# Designing a minibinder against HisIE

Our target is HisIE, a bifunctional enzyme of histidine biosynthesis, though the sequence here may cover just one domain.

Target sequence: MSSPRKLTSQDLIKWDADGLVVGVIQDSKTQQVLMVGYFSKDSLKITQDTGFVTFWSRSRKEIWVKGETSGNNFKVVDIHFDCDGDALLILVTPIGPACHTGAVTCFDGQIN

The site spans a helix carrying Ile46, Asp49 and Thr50, the neighboring Phe52, strand residues including Val65, Asn73 and Ile95, and a loop from Lys66 to Gly71. We approach it with a 68-residue minibinder that uses its first and third helices.

Starting design: GEEKELKKYAKAFMRIILNYAKGKRENALKAAEELLKMFRKEEKKYAKNEDMQIFYKSLKKLKEKLSQ

Predicted structure:
């Protein structure tokens, strides 16, 4: 069985120039992509330690615990990184709507 | 209803994580112990609620980590 590589050490991640890595949040059951966000070394460690997605907010330059105000959060099921180590795939169980708009996913819009 | 209660527990849990994230380990531990007490008082009410069970199990694990 072929599976994405699980994150076993932050040493495998290629942090960008700002010390961040991008992560794609995906519903582990529906496979729906829920949102994309950034992680610092600290926010990723908190995510791993607590089992709940914690981002780094680029606009506010601070740790952002997903759901700290709304209660709508992402329970971590598994964390993977891509072959180059410069992006994460985070499989989650979403508890509540993922987006501040009330939508299940933040990718509800369509360009066409 | 249960959705309002789930949101209340979820917010409380996320605040514990925020305290942990800010290095406020003792505050996070105290809040975790208090929230666990609330869960235990209503344990049978939530026995079949999958989201509440996720929080309950995760909270126990986090409390253990905070106690080390």
């Amino acid at each position: 069985m072929s599976s994405p590589r699980k994150l076993t050490s932050q040493d495998l991640i290629k942090w960008d120039a700002d010390g961040l890595v991008v992560g794609v949040i995906q519903d582990s059951k529906t496979q729906q992509v829920l949102m994309v966000g950034y992680f610092s070394k600290d926010s990723l460690k908190i995510t791993q330690d607590t089992g709940f997605v914690t981002f780094w907010s680029r606009s506010r330059k601070e740790i952002w615990v997903k759901g700290e105000t709304s209660g709508n959060n992402f329970k971590v099921v598994d964390i993977h990184f891509d072959c180059d180590g410069d992006a994460l795939l985070i499989l989650v169980t979403p508890i509540g709507p993922a987006c501040h708009t009330g939508a299940v996913t933040c990718f509800d819009g369509q360009i066409n | 209803g249960e959705e309002k209660e789930l949101k209340k527990y979820a917010k409380a849990f996320m605040r514990i994580i925020l305290n942990y994230a800010k290095g406020k380990r003792e505050n996070a531990l105290k809040a975790a112990e208090e929230l666990l007490k609330m869960f235990r008082k209503e344990e049978k009410k939530y026995a079949k609620n999958e989201d509440m069970q996720i929080f309950y199990k995760s909270l126990k694990k986090l409390k253990e980590k905070l106690s080390q």

Every structure and outcome here comes from a prediction model, not from a laboratory measurement.

## 1. L18R and K61R

The binder's Leu18, in helix 1, rests against the target's Val65, while Lys61, in helix 3, has no regular partner.

The variant ranks higher and becomes the running best. Arg18 keeps Val65, adds salt bridges to Glu62 and Glu68, and hydrogen-bonds to the Ile63 backbone. Arg61 sits near the similarly charged Lys75, so Arg18 looks the likelier contributor.

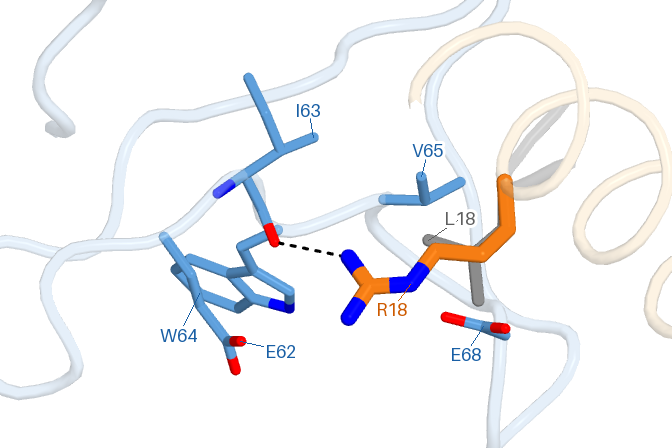
L18R near target Glu62, Ile63, Val65 and Glu68, with the old side chain gray, the new one orange and target residues blue. These views use one predicted model apiece and draw its polar contacts as dashes; the text counts only contacts that most of the models share.

## 2. Y20F and I54V

On helix 1, Tyr20 lies against the target's Asp49 and Thr50 and hydrogen-bonds to Asp49. On helix 3, Ile54 touches the target's Lys75.

By the model, this pair is far less likely to bind, and it finds no reliable placement. Phenylalanine lacks the hydroxyl for that bond, but the shorter valine may also matter.

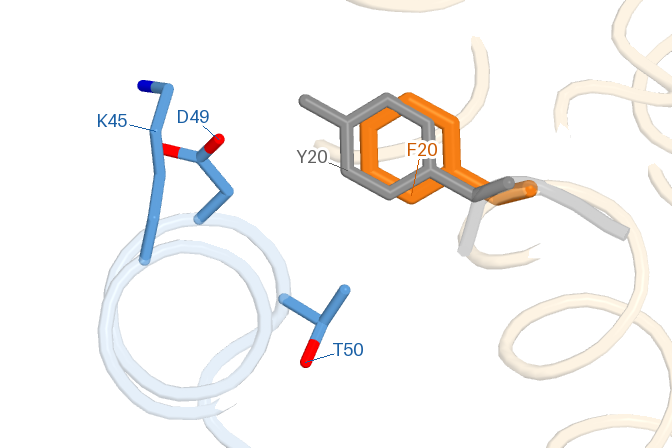
Y20F beside target Lys45, Asp49 and Thr50.

## 3. F13H and S58D

The binder's Phe13 and Ser58 meet the target's Phe52 from different helices.

The result scores far below the running best. Both replacements still touch Phe52, and Asp58 even forms a salt bridge with Lys75. Surrounding an aromatic ring with more polar groups probably costs more than that bridge returns.

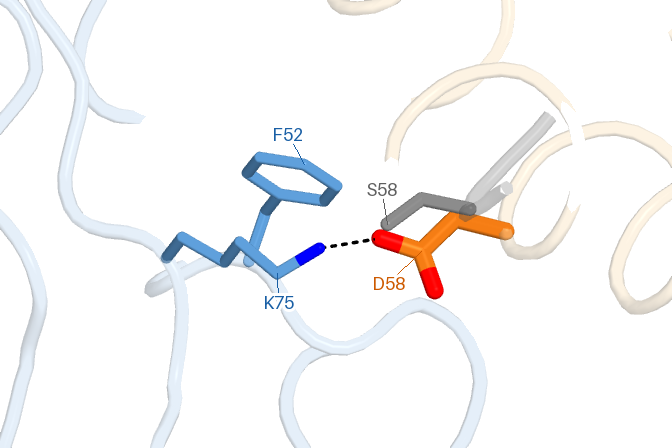
S58D with target Phe52 and Lys75.

## 4. M14I and I17S

Now to the middle of helix 1. Met14 reaches the target's Phe52, Val65, Gly67, Glu68 and Asn73, and Ile17 covers Thr50, Phe52 and Val65.

We get what is expected to be a much weaker binder, with no dependable docking. Branched isoleucine may lack methionine's reach, and serine gives up nonpolar bulk. Either could be responsible.

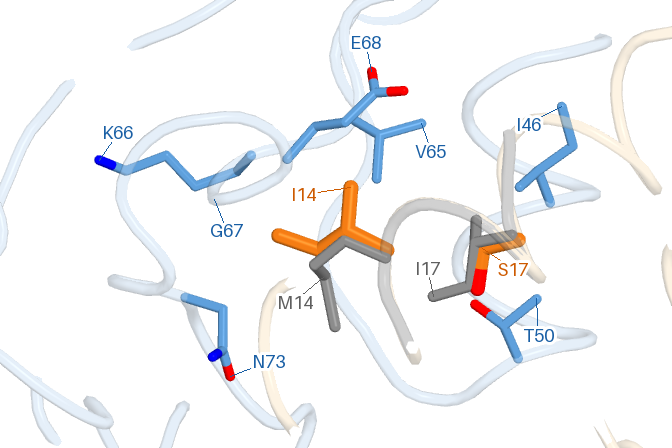
M14I and I17S laid onto the earlier design's pose, near target Thr50, Val65, Gly67, Glu68 and Asn73.

## 5. A21V and E50D

The binder's Ala21 sits against the target's Ile46, and its Glu50, in helix 3, forms a salt bridge with the target's Lys29.

These changes are predicted to destabilize the complex greatly. Val21 touches Ile63 as well as Ile46, while the shorter Asp50 loses the bridge. Crowding by valine is one possibility, and the missing charge pair another.

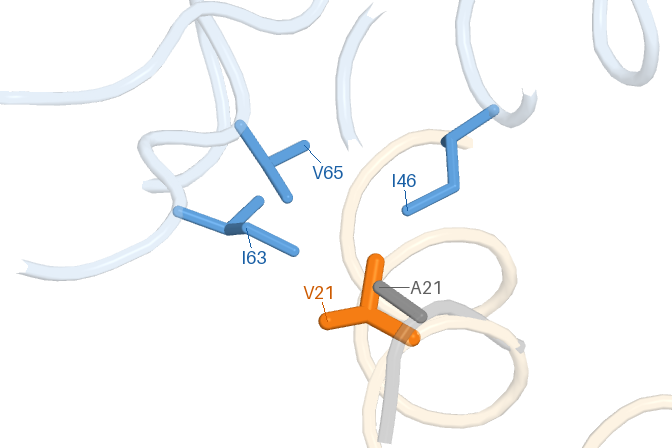
A21V among target Ile46, Ile63 and Val65.

## 6. R15L and R18F

Both arginines belong to helix 1. Arg15 just grazes the target's Glu68, while Arg18 engages Glu62, Ile63, Val65 and Glu68.

This design ranks far lower. Leu15 finds no partner, and Phe18 only skims Val65 and Glu68. Removing both positive charges beside an acidic patch may hurt, or the rigid ring may fit poorly.

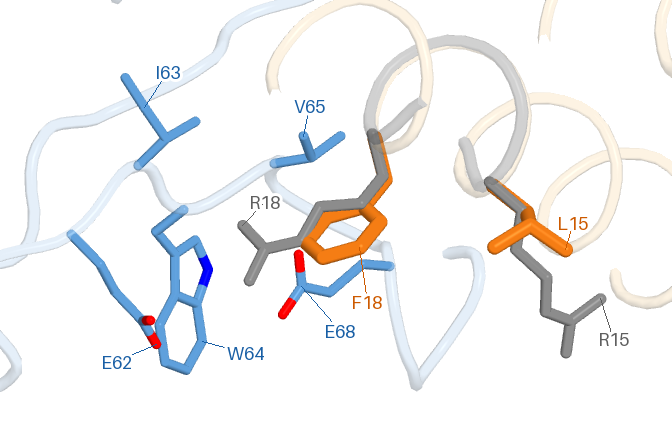
R18F and R15L near target Glu62, Ile63, Val65 and Glu68.

## 7. A21G and I54S

Here two binder side chains shrink: Ala21, against the target's Ile46, and Ile54, against Lys75.

The variant is less likely to bind, by the model. Gly21 hardly reaches Ile46 or Ile63, though Ser54 still meets Lys75. Both shed nonpolar surface, and glycine tends to loosen helices, which could explain the drop.

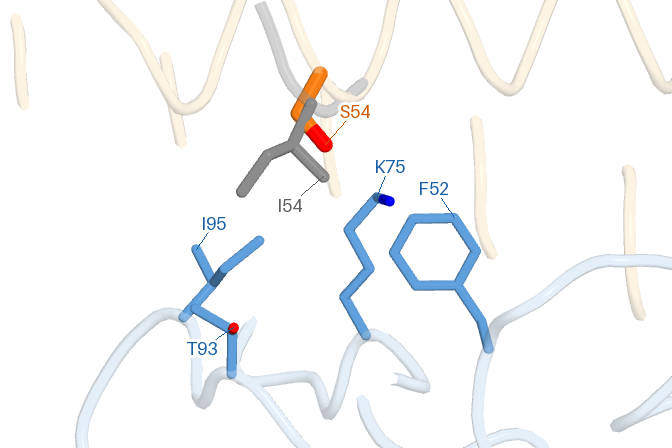
I54S with target Phe52, Lys75, Thr93 and Ile95.

## 8. A10V and Y20W

The binder's Ala10 lies against Gly71 in the target's loop. Further along helix 1, Tyr20 holds its hydrogen bond to Asp49.

The pair scores far below the running best, and the model cannot place it with confidence. Both replacements are bulkier, so either might disturb a close fit.

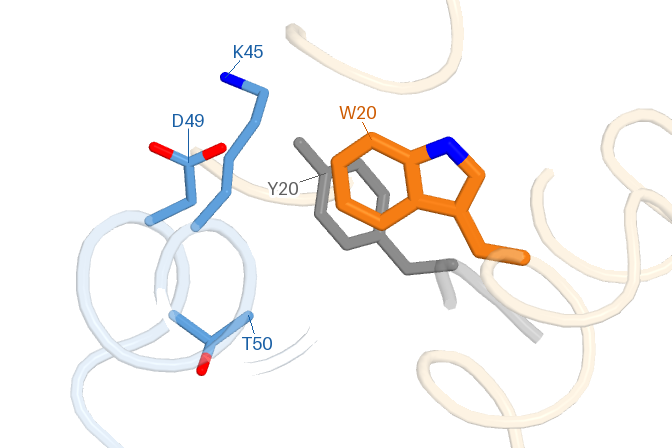
Y20W beside target Lys45, Asp49 and Thr50.

## 9. A21V and K65R

The binder's Ala21 touches the target's Ile46, and Lys65, late in helix 3, leans on the target's Asp49.

Again we have a design expected to be a much weaker binder. Arg65 keeps Asp49 and adds a hydrogen bond to its backbone, while Val21 reaches Ile46 and Ile63. With its partner change so conservative, suspicion falls on valine.

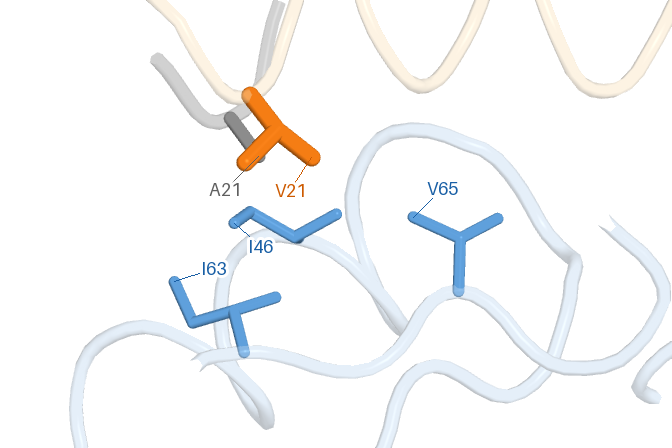
A21V facing target Ile46, Ile63 and Val65.

## 10. K11R and M14Q

The binder's Lys11 runs along the target's Thr69 and Ser70, hydrogen-bonding to the Thr69 backbone. Met14 nestles between that loop and Phe52.

The ranking falls far lower, and no trustworthy arrangement emerges. Glutamine is about methionine's length but puts a polar amide against Phe52 and Val65. That seems the likelier problem, although Arg11 is not cleared.

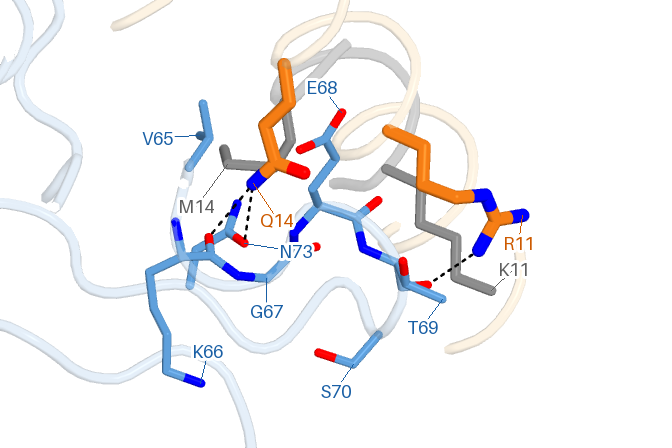
M14Q and K11R near target Val65, Gly67, Glu68, Thr69, Ser70 and Asn73.

## 11. K11I and F55Y

We return to the binder's Lys11, on the target's Thr69 and Ser70, along with Phe55 in helix 3, which touches Phe52, Asn73 and Ile95.

Together the changes are predicted to stabilize the complex, and both carry forward. Ile11 keeps the loop contacts without the hydrogen bond. Tyr55 stays on Phe52 and Ile95 and hydrogen-bonds to Asn73, while Ile54 now reaches Ile95. Adding a polar bond while keeping the ring plausibly helps, but we cannot separate the two changes.

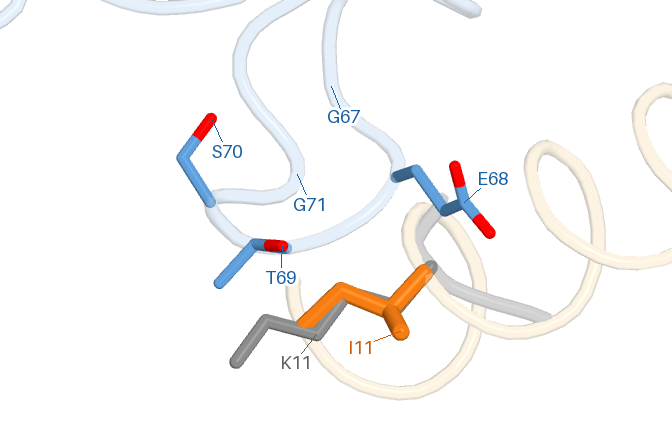
K11I along the target loop from Gly67 to Gly71.

## 12. I11V and R18S

In the new running best, Ile11 rests on the target's Thr69 and Ser70, and Arg18 makes its salt bridge only with Glu68.

The variant ranks about the same, so we keep the running best. Val11 merely brushes the loop, and Ser18 hydrogen-bonds to Glu68. Apparently neither larger side chain is essential here.

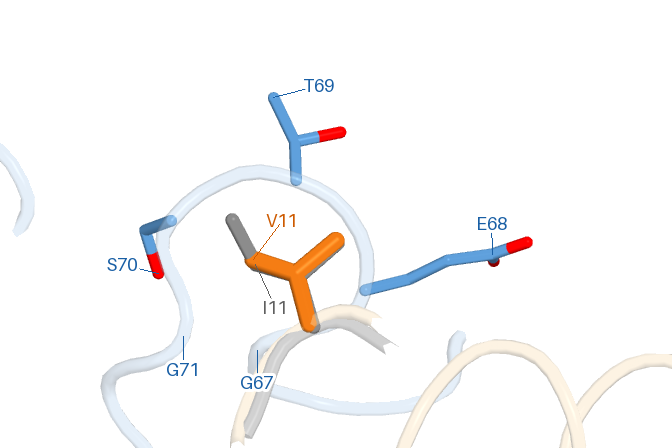
I11V along the target loop from Gly67 to Gly71.

## 13. I17L and A21V

The binder's Ile17 covers the target's Thr50, Phe52 and Val65. One helical turn away, Ala21 meets Ile46.

By the model, binding becomes far less likely. Val21 now touches Val65, but Leu17 and Met14 both lose it, and Ile11 slips off Thr69. Valine may be wedging the helix away. It has accompanied a large drop with three different partners, though it is never tested alone.

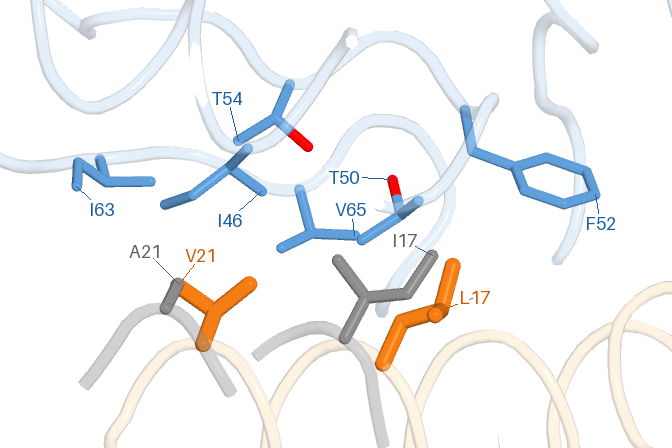
I17L and A21V with target Ile46, Thr50, Phe52, Ile63 and Val65.

## 14. R15Y and Y20T

The binder's Arg15 lightly touches the target's Glu68. Tyr20 spreads over Ile46, Asp49 and Thr50, still hydrogen-bonded to Asp49.

This one scores below the running best. Tyr15 makes no lasting contact, and Thr20 scarcely reaches Ile46. Threonine has a hydroxyl but seems too short to deliver it, and losing Arg15's charge may contribute.

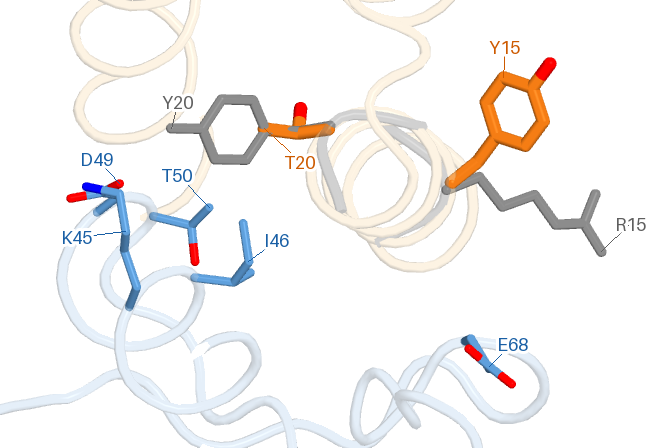
Y20T and R15Y near target Ile46, Asp49, Thr50 and Glu68.

## 15. R18L and K48N

The binder's Arg18, paired with the target's Glu68, reverts to leucine. Lys48, in a binder loop, has no consistent target contact.

The ranking is essentially level, and the running best stays. Leu18 settles back on Val65, and Asn48 remains unengaged. Nonpolar contact can apparently substitute for the salt bridge in this design, which tempers our reading of trial 1.

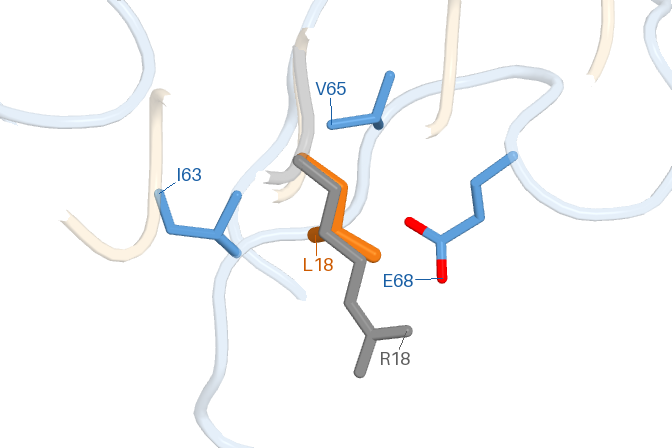
R18L with target Ile63, Val65 and Glu68.

## 16. I16A and S67E

Neither Ile16, in the binder's first helix, nor Ser67, at the end of its third, holds any contact with the target.

The variant ranks higher and becomes the running best. The new residues do not engage the target either, so contacts do not explain the gain. Alanine and glutamate both favor helices, so an effect on the binder's own fold is conceivable.

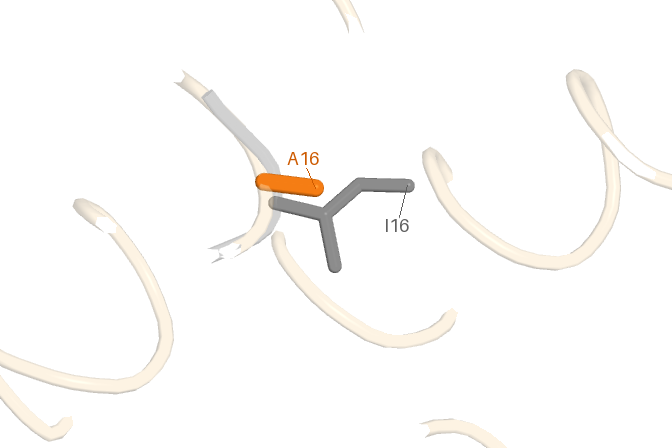
I16A, with no target residue close enough to be drawn.

## What this target wants

The overall best comes from trial 16 and carries K11I, I16A, L18R, F55Y, K61R and S67E. It ranks far higher than the starting design, and its predicted interface is confident.

Final design: GEEKELKKYAIAFMRAIRNYAKGKRENALKAAEELLKMFRKEEKKYAKNEDMQIYYKSLKRLKEKLEQ

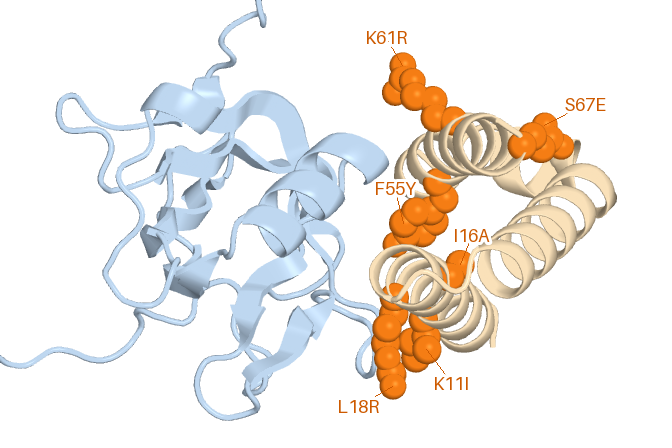
The final complex, with the target pale blue, the binder pale orange and side chains that differ from the start as orange spheres.

Remember that the changes all come in pairs, so single-position preferences are inferences. The predictions favor a nonpolar core of binder Phe13, Met14 and Ile17 around the target's Phe52 and Val65. They favor tyrosine at binder position 20, bonded to Asp49, and at 55, bonded to Asn73, with Ile54 alongside on Lys75 and Ile95. Alanine appears to suit the close approaches at binder positions 10 and 21.

The edge is more forgiving. Binder position 11 accepts isoleucine or valine, and position 18 accepts arginine, leucine or serine in the later designs. Arg15, which ends up hydrogen-bonded to the target's Glu68 backbone, seems worth keeping.

The predictions argue against adding polar or charged groups around the target's Phe52, replacing the binder's Tyr20, and putting valine at binder position 21, even when it brings new contacts.